The target is a bacterial CMP/dCMP-type deaminase domain-containing protein.

Target sequence: MKKTTINNLSDPMNIAFMEAKKAFNKNEVPVGAVVTDINGDILAKAYNLVETNQDPTAHAEILAIKKATIILKNKYLIGCSLYVTLEPCPMCAAAIQYSK

Starting minibinder sequence: DEEKEEEALRFASLYLKRGSPSAGEVALVLFLVLRKSRRSPEEAIELAMQLFVEMNGRIYKFN

Here is the predicted structure of the unmutated complex.
């Protein structure tokens, strides 16, 4: 279901926002992330799960990148785009760089 | 509204744990939501989160 009142965000960023809401509802830091392929289609989505998974690296960005590499069967995401609801921390910024 | 205040505090505590956005940005958004909103607690928090995404969202193209 698509809400017209939040359509000021791009479709992938709006989906990332919806992931951030899932994190909020689980008392996680409210960060969501989406990876789109070269055509702009949704490839992967994730939200912060640090507390849920007991994993300090389970940031939305990391989880979305990992899912996308598995789906593409490629360690690099060349031609893809990452949409994230907040500026990545240094760890996630490095992971983004390593993914090309 | 006690429920709105509780949700606003939870909202603030979760973002401040991350340390980004800045505490000032979090405080400003919460002030606007709590003072200006006539919506339910859920709708007010959703608006605040939407504003944060519009202010702080990032797009990275892999090359």
């Amino acid at each position: 279901m698509k809400k017209t009142t939040i359509n000021n965000l791009s479709d992938p960023m709006n989906i990332a926002f919806m992931e951030a809401k899932k994190a909020f509802n689980k008392n996680e830091v409210p960060v969501g992330a989406v990876v789109t392929d070269i055509n702009g289609d949704i490839l992967a989505k994730a939200y912060n799960l640090v507390e849920t998974n007991q994993d300090p690296t389970a940031h939305a960005e990391i989880l979305a990148i990992k899912k996308a590499t598995i789906i593409l069967k490629n360690k690099y995401l060349i031609g893809c785009s990452l949409y994230v609801t907040l500026e990545p921390c240094p760890m996630c910024a490095a992971a983004i760089q390593y993914s090309k | 509204d006690e429920e709105k205040e509780e949700e606003a505090l939870r909202f603030a505590s979760l973002y401040l744990k991350r340390g980004s956005p800045s505490a000032g940005e979090v405080a400003l958004v919460l002030f606007l939501v709590l003072r200006k909103s006539r919506r339910s607690p859920e709708e007010a928090i959703e608006l605040a989160m939407q504003l944060f995404v519009e202010m702080n969202g990032r797009i990275y193209k892999f090359n």

All structures here are modelled, and every effect on binding is a prediction drawn from them, not a measurement.

The Y15G/F52L/Y60W variant of the binder is predicted to lose affinity. Binder Y15 packs against target P30 and L86 and hydrogen-bonds to the P30 backbone, whereas glycine only grazes P30. W60 keeps its backbone hydrogen bond to target L82 but packs only on I96, where tyrosine also reaches L82, V84 and P88. Binder L52 picks up target L86, apparently too little compensation. The starting design remains the template, on which each candidate is built and against which it is judged.

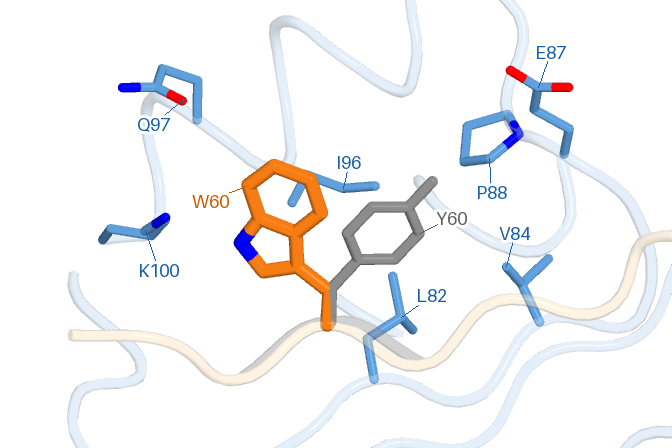
Y60W near target L82, V84, P88 and I96, with the old side chain in gray, the new one in orange and target residues in blue. Only one of the repeated predictions is pictured each time, with dashes for its possible hydrogen bonds; the description keeps to bonds found in a majority of the models.

Following E7P/E54R, the binder is expected to bind about as strongly as before. Binder E7 only brushes target F24, and binder E54 only brushes target N8 and L9. Neither replacement makes a lasting contact. Even a charge reversal can pass unnoticed at the rim of an interface.

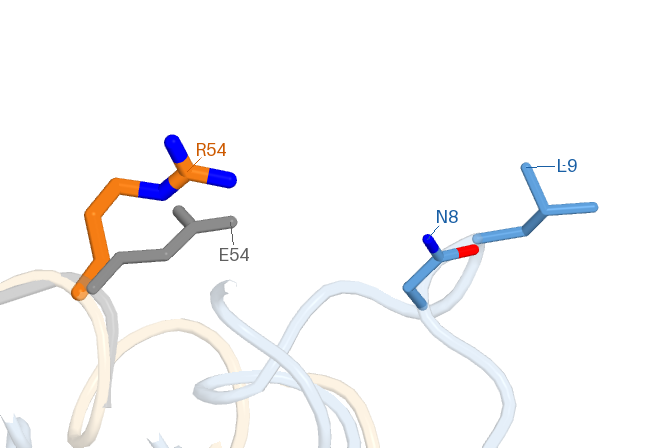
E54R beside target N8 and L9.

L14Y/Q50N/E54F pushes predicted binding downward. Binder L14, in the first helix, lies against target F24, N27, E28 and P30. The larger tyrosine sits at V29 and E51 instead, and binder R10 loses its hold on target F24. N50 adds a hydrogen bond to the target I6 backbone, and F54 packs on target T5, N8 and L9. Those gains may be outweighed by the first helix leaving F24. The template stands.

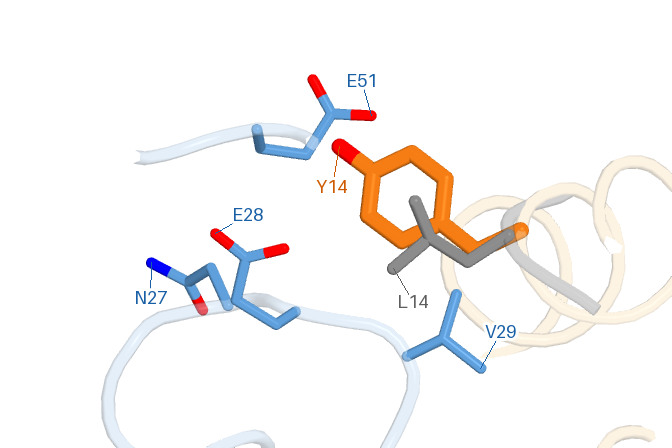
L14Y near target N27, E28, V29 and E51, with the old binder laid onto the new pose.

In the model, R18H/I59T makes the binder bind the target much as before. Histidine keeps the packing of binder R18 on target V29 and L86, but gives up V31 and the salt bridge to E61. On the binder's strand, T59 rests on target Y83 just as isoleucine does. In this template, the salt bridge appears dispensable.

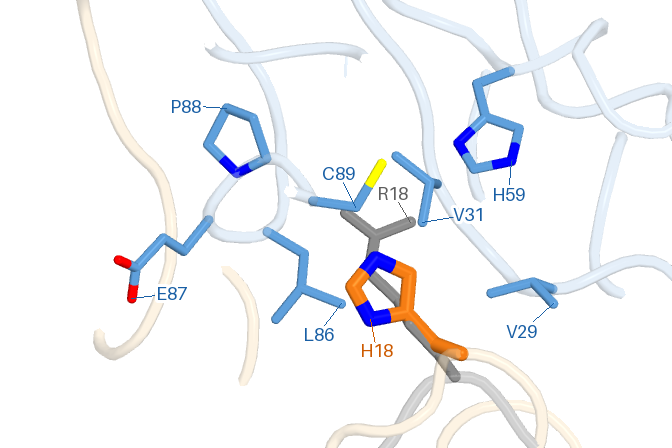
R18H among target V29, V31, H59 and L86.

The L9E/K17G/Y60I variant keeps roughly the same computed affinity. Binder position 9 stays clear of the target, while glycine removes the salt bridge from binder K17 to target E51. I60 retains the backbone bond to target L82 and packs on L82, P88 and I96, missing only V84. This greasy patch seems to accept an aliphatic side chain in place of a ring.

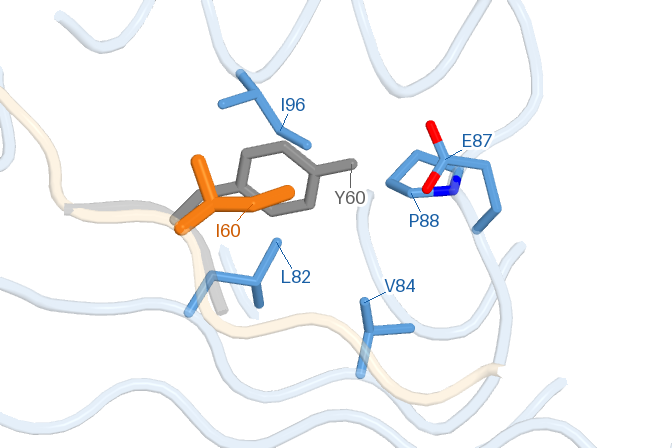
Y60I against target L82, V84, P88 and I96.

Following E54D/I59E, modelled binding is essentially unchanged. Binder D54 packs on target L9, and binder E59 still lies on target Y83, now with a hydrogen bond as well. A new polar contact need not pay off, since it often replaces one that both partners could make with water.

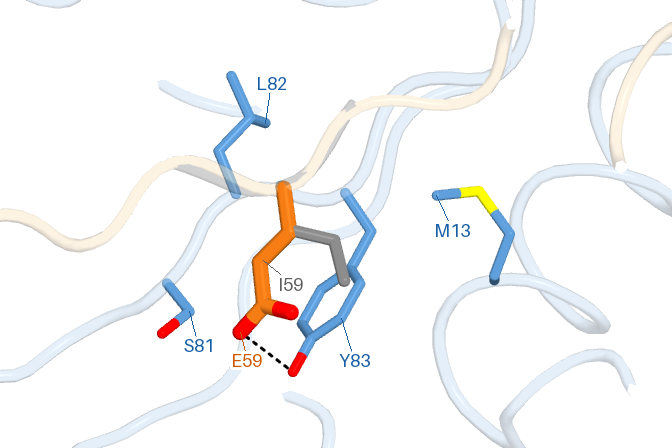
I59E beside target S81, L82 and Y83.

L14I/Y60Q lowers predicted binding. The candidate has no reliably modelled pose, so its contacts cannot be read. Glutamine would bring a polar amide to target L82, V84, P88 and I96, while isoleucine, branched close to the backbone, may fit less well than leucine beside target F24. Either swap could be responsible, and neither is kept.

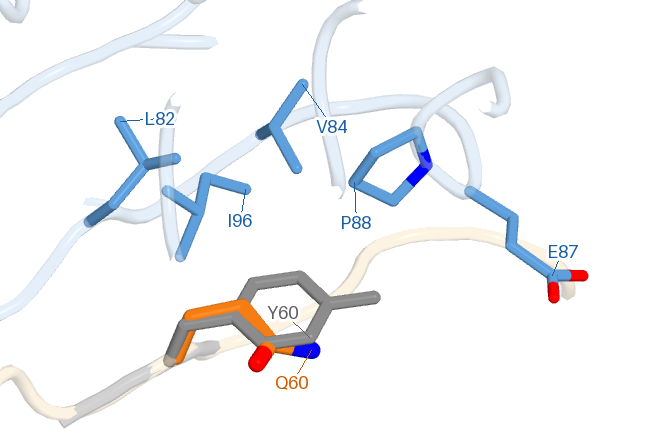
Y60Q with target L82, V84, P88 and I96.

R18Y/E46L/V53W is predicted to make the binder bind worse. Binder Y18 actually reaches further than arginine, adding target N48 and H59 and hydrogen-bonding to E61 and the A60 backbone. However, L46 forfeits the salt bridge to target K21, and W53 touches only M13, where valine also meets L9, F17 and T85. Binder R10 and L14 both leave target F24. The bulky rings may displace the helices, so a richer set of contacts at one position can mislead.

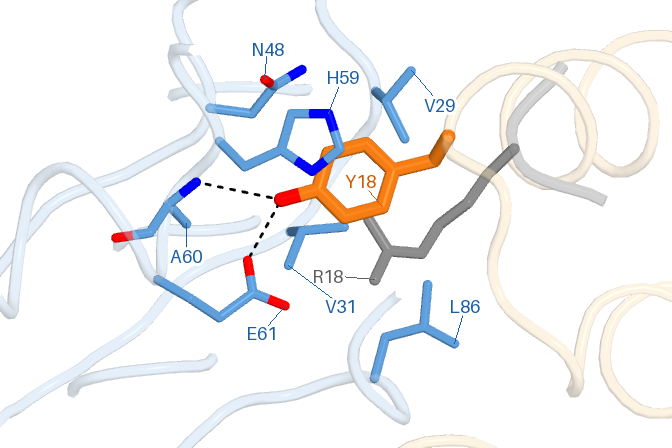
R18Y among target V29, V31, N48, H59, A60, E61 and L86.

The Q50A/F62L variant is expected to keep its affinity. Binder A50 holds on to target F17 but lets go of I6. L62 preserves the backbone hydrogen bonds to target G79 and C80 and packs on L77, C80 and K100, though it no longer reaches S81, L82, I96 or S99. A smaller hydrophobic residue seems sufficient while the strand stays paired.

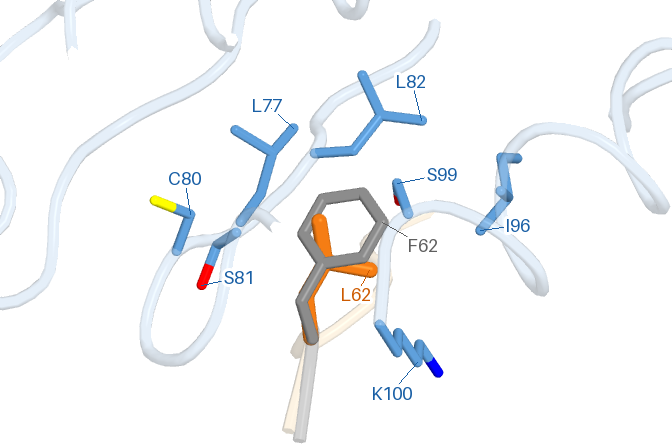
F62L near target L77, C80, L82, I96 and K100.

Following P21M/I59F, the predicted hold on the target is about as strong as before. Neither residue at binder position 21 makes a persistent contact. F59 lies across target Y83 and adds S81, while binder Y60 slips off target V84. Position 59 has now accepted a small polar residue, an acid and a ring, each still touching Y83.

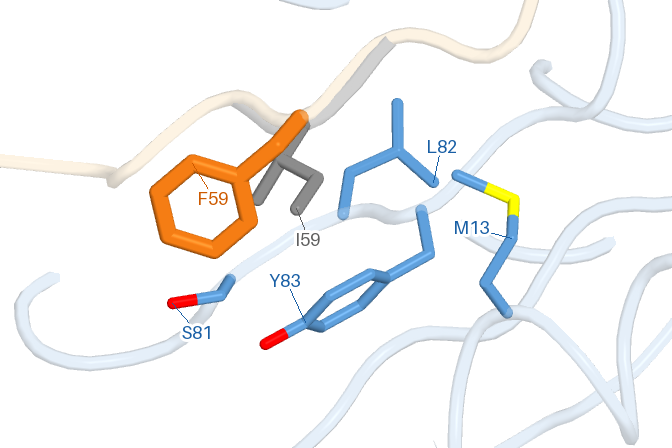
I59F beside target S81 and Y83.

Q50L/E54F moves computed binding neither up nor down to any real extent. Binder L50 packs on target T5, L9 and F17, where glutamine meets I6 and F17, and binder F54 settles on target N8 and L9. More hydrophobic contact with the target's N-terminal stretch brings no evident benefit here, so the starting design is still the template.

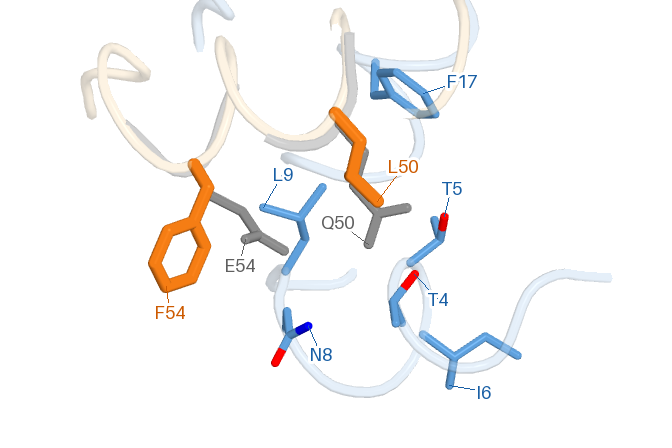
Q50L and E54F near target T5, I6, N8, L9 and F17.

M49S/V53E is predicted to make the binder bind far worse. No trustworthy pose emerges. In the template, these two residues of the binder's third helix cover a largely hydrophobic surface: M49 meets target F17, A20, K21 and F24, and V53 meets L9, M13, F17 and T85. Serine would leave a gap and glutamate would bury a charge. Both are plausible causes, and this candidate cannot separate them.

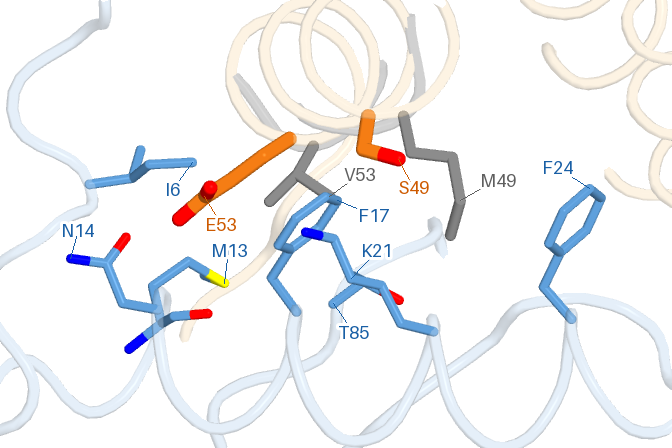
V53E and M49S with target M13, F17, K21, F24 and T85.

The Q50L/V53I variant gains predicted affinity and becomes the template. Binder L50 packs on target L9 and F17, and I53 on M13, F17 and T85. Because Q50L made little difference alongside E54F, the gain probably involves V53I, alone or in partnership with the leucine. Isoleucine reaches no new target residue, but its extra carbon may fill the space more snugly, without the bulk of tryptophan or the charge of glutamate.

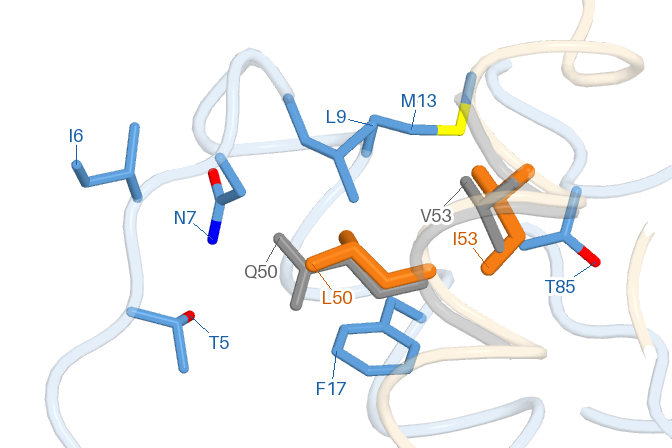
V53I and Q50L against target L9, M13, F17 and T85.

Following F11L/K61R, the binder is expected to bind more strongly, and both swaps join the template. Binder L11 keeps phenylalanine's contact with target F24 and adds P30. Meanwhile, binder L14 loses P30, and binder Y15 loses its hydrogen bond to P30 and its packing on L86. R61, like lysine, merely skims target C80, S81 and K100. With gains and losses so mixed, the contacts do not explain the improvement.

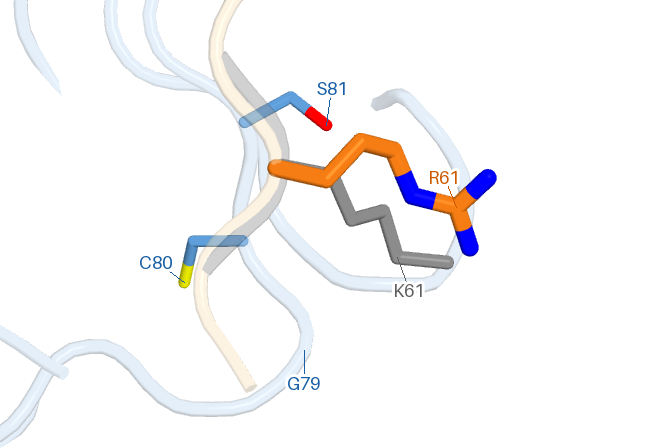
K61R beside target G79, C80 and S81.

Y15K/F62E sends predicted binding sharply downward. The model cannot place this candidate with confidence. In the template, binder Y15 rests on target P30, and binder F62 nestles among target L77, C80, S81, L82, I96, S99 and K100. Both swaps put a charge where a ring was packed. Since leucine was tolerated at 62, any harm there more likely comes from charge than from losing aromaticity, though Y15K may contribute too.

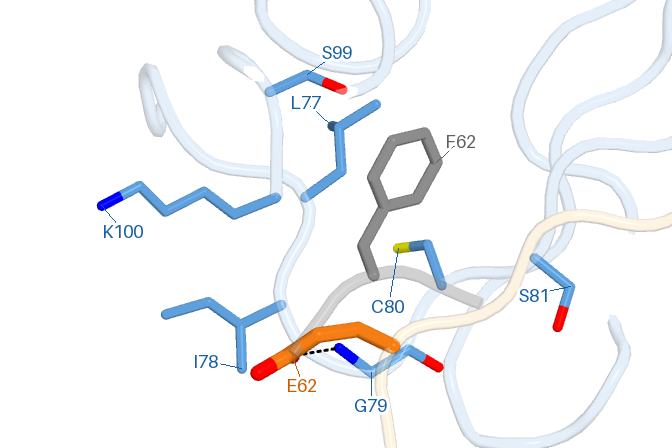
F62E with target L77, G79, C80, S81, S99 and K100.

L9N/Y60I makes little difference to modelled binding. Binder position 9 again stays away from the target. I60 keeps the backbone bond to target L82 and packs on P88 and I96, although it no longer packs on L82 itself. As in the earlier Y60I candidate, binder F62 picks up target I65. Isoleucine again looks like a workable substitute, but the template keeps tyrosine.

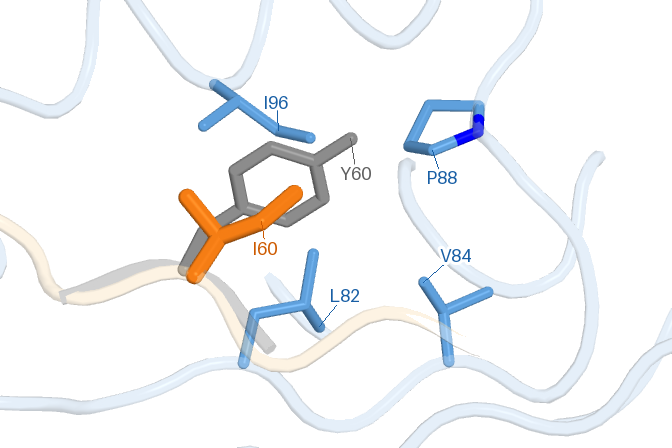
Y60I near target L82, V84, P88 and I96.

The R39F/E46D/E54R variant is predicted to gain affinity, and it becomes the template. Binder D46 makes the same contacts as glutamate, packing on target F17 and forming a salt bridge with K21. F39 has no stable contact, and R54 only grazes target N8. The contacts offer no clear explanation. E54R was neutral in an earlier pairing, but that does not establish which swap matters here.

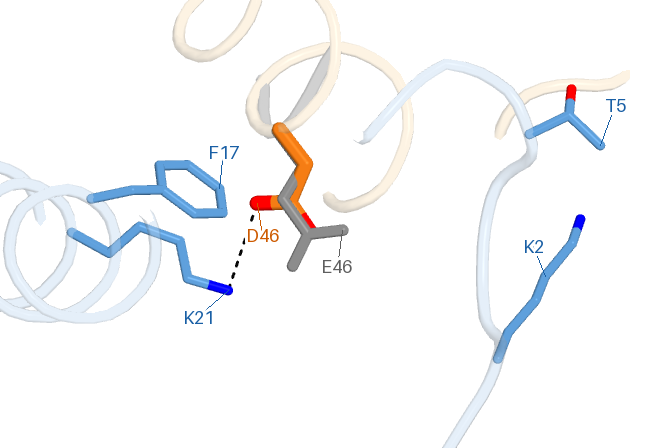
E46D beside target F17 and K21.

Following R58W/I59L/N63L, the binder is expected to bind about as well as the template, which is retained. Binder W58 loses the salt bridge to target E87 but keeps the packing on E87 and P88 and the backbone bond to V84. L59 stays on target Y83, and L63 adds packing to its backbone bond with target K100. Binder Y60 loses some packing, and binder F62 its bond to target G79. Most of the strand pairing survives, which may explain the tolerance.

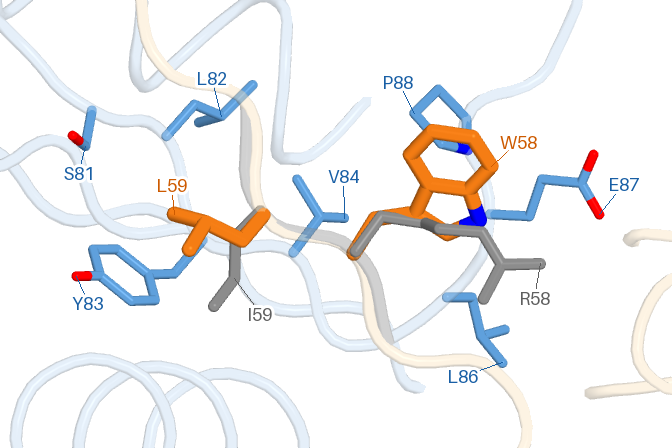
R58W and I59L along target Y83, V84, E87 and P88.

R18H/R38G drives predicted binding far downward. In this template, binder R18 packs on target V29, forms a salt bridge with E61 and hydrogen-bonds to the E87 backbone. Histidine keeps only V29, and binder P21, D46 and L50 each lose a packing contact. Position 38 touches the target in neither version, though glycine could loosen that binder loop. R18H was tolerated earlier, so either arginine matters more in this template or R38G does damage. Neither swap is kept.

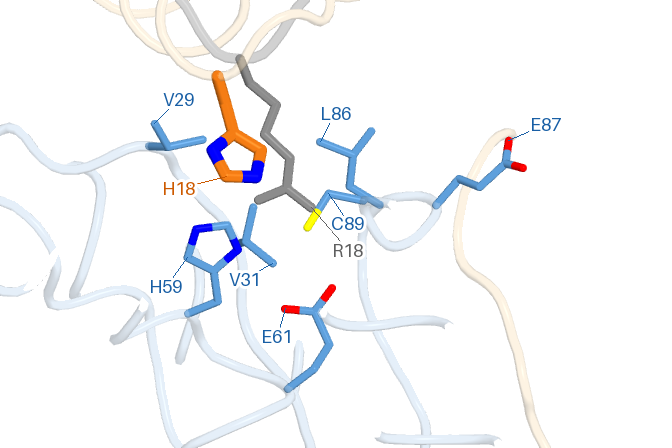
R18H among target V29, E61, L86 and E87.

The best design overall carries F11L/R39F/E46D/Q50L/V53I/E54R/K61R. It is predicted to bind far better than the starting design, and its interface is modelled with confidence.

Final sequence: DEEKEEEALRLASLYLKRGSPSAGEVALVLFLVLRKSRFSPEEAIDLAMLLFIRMNGRIYRFN

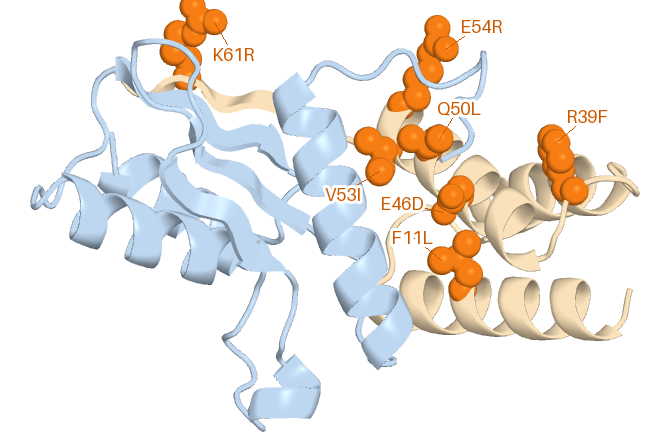
The whole final complex, with the target in pale blue, the binder in pale orange and side chains that differ from the start as orange spheres.

The predictions favor a binder that grips this target with two helices and a strand. The third helix should present medium-sized hydrophobic side chains, here M49, L50 and I53, to target L9, M13, F17 and A20, with an acid at binder position 46 facing target K21. The first helix should hold target F24 through R10, L11 and L14, and P30 through L11 and Y15. Arginine is the safer choice at binder position 18, where it reaches target E61 and E87.

The strand is favored when its backbone pairs with target V84, L82, C80 and G79 and it carries hydrophobic side chains at 60 and 62. Tyrosine or isoleucine serves at 60, and phenylalanine or leucine at 62. Binder positions 9, 54 and 59 accept varied chemistry.

The predictions argue against polar or charged residues at binder positions 49, 53, 60 and 62, against glycine or lysine at 15, and against larger rings at 14, 18, 53 and 60, particularly when the first helix comes away from target F24. Each of these appeared alongside other swaps, so the warnings are inferences from combinations.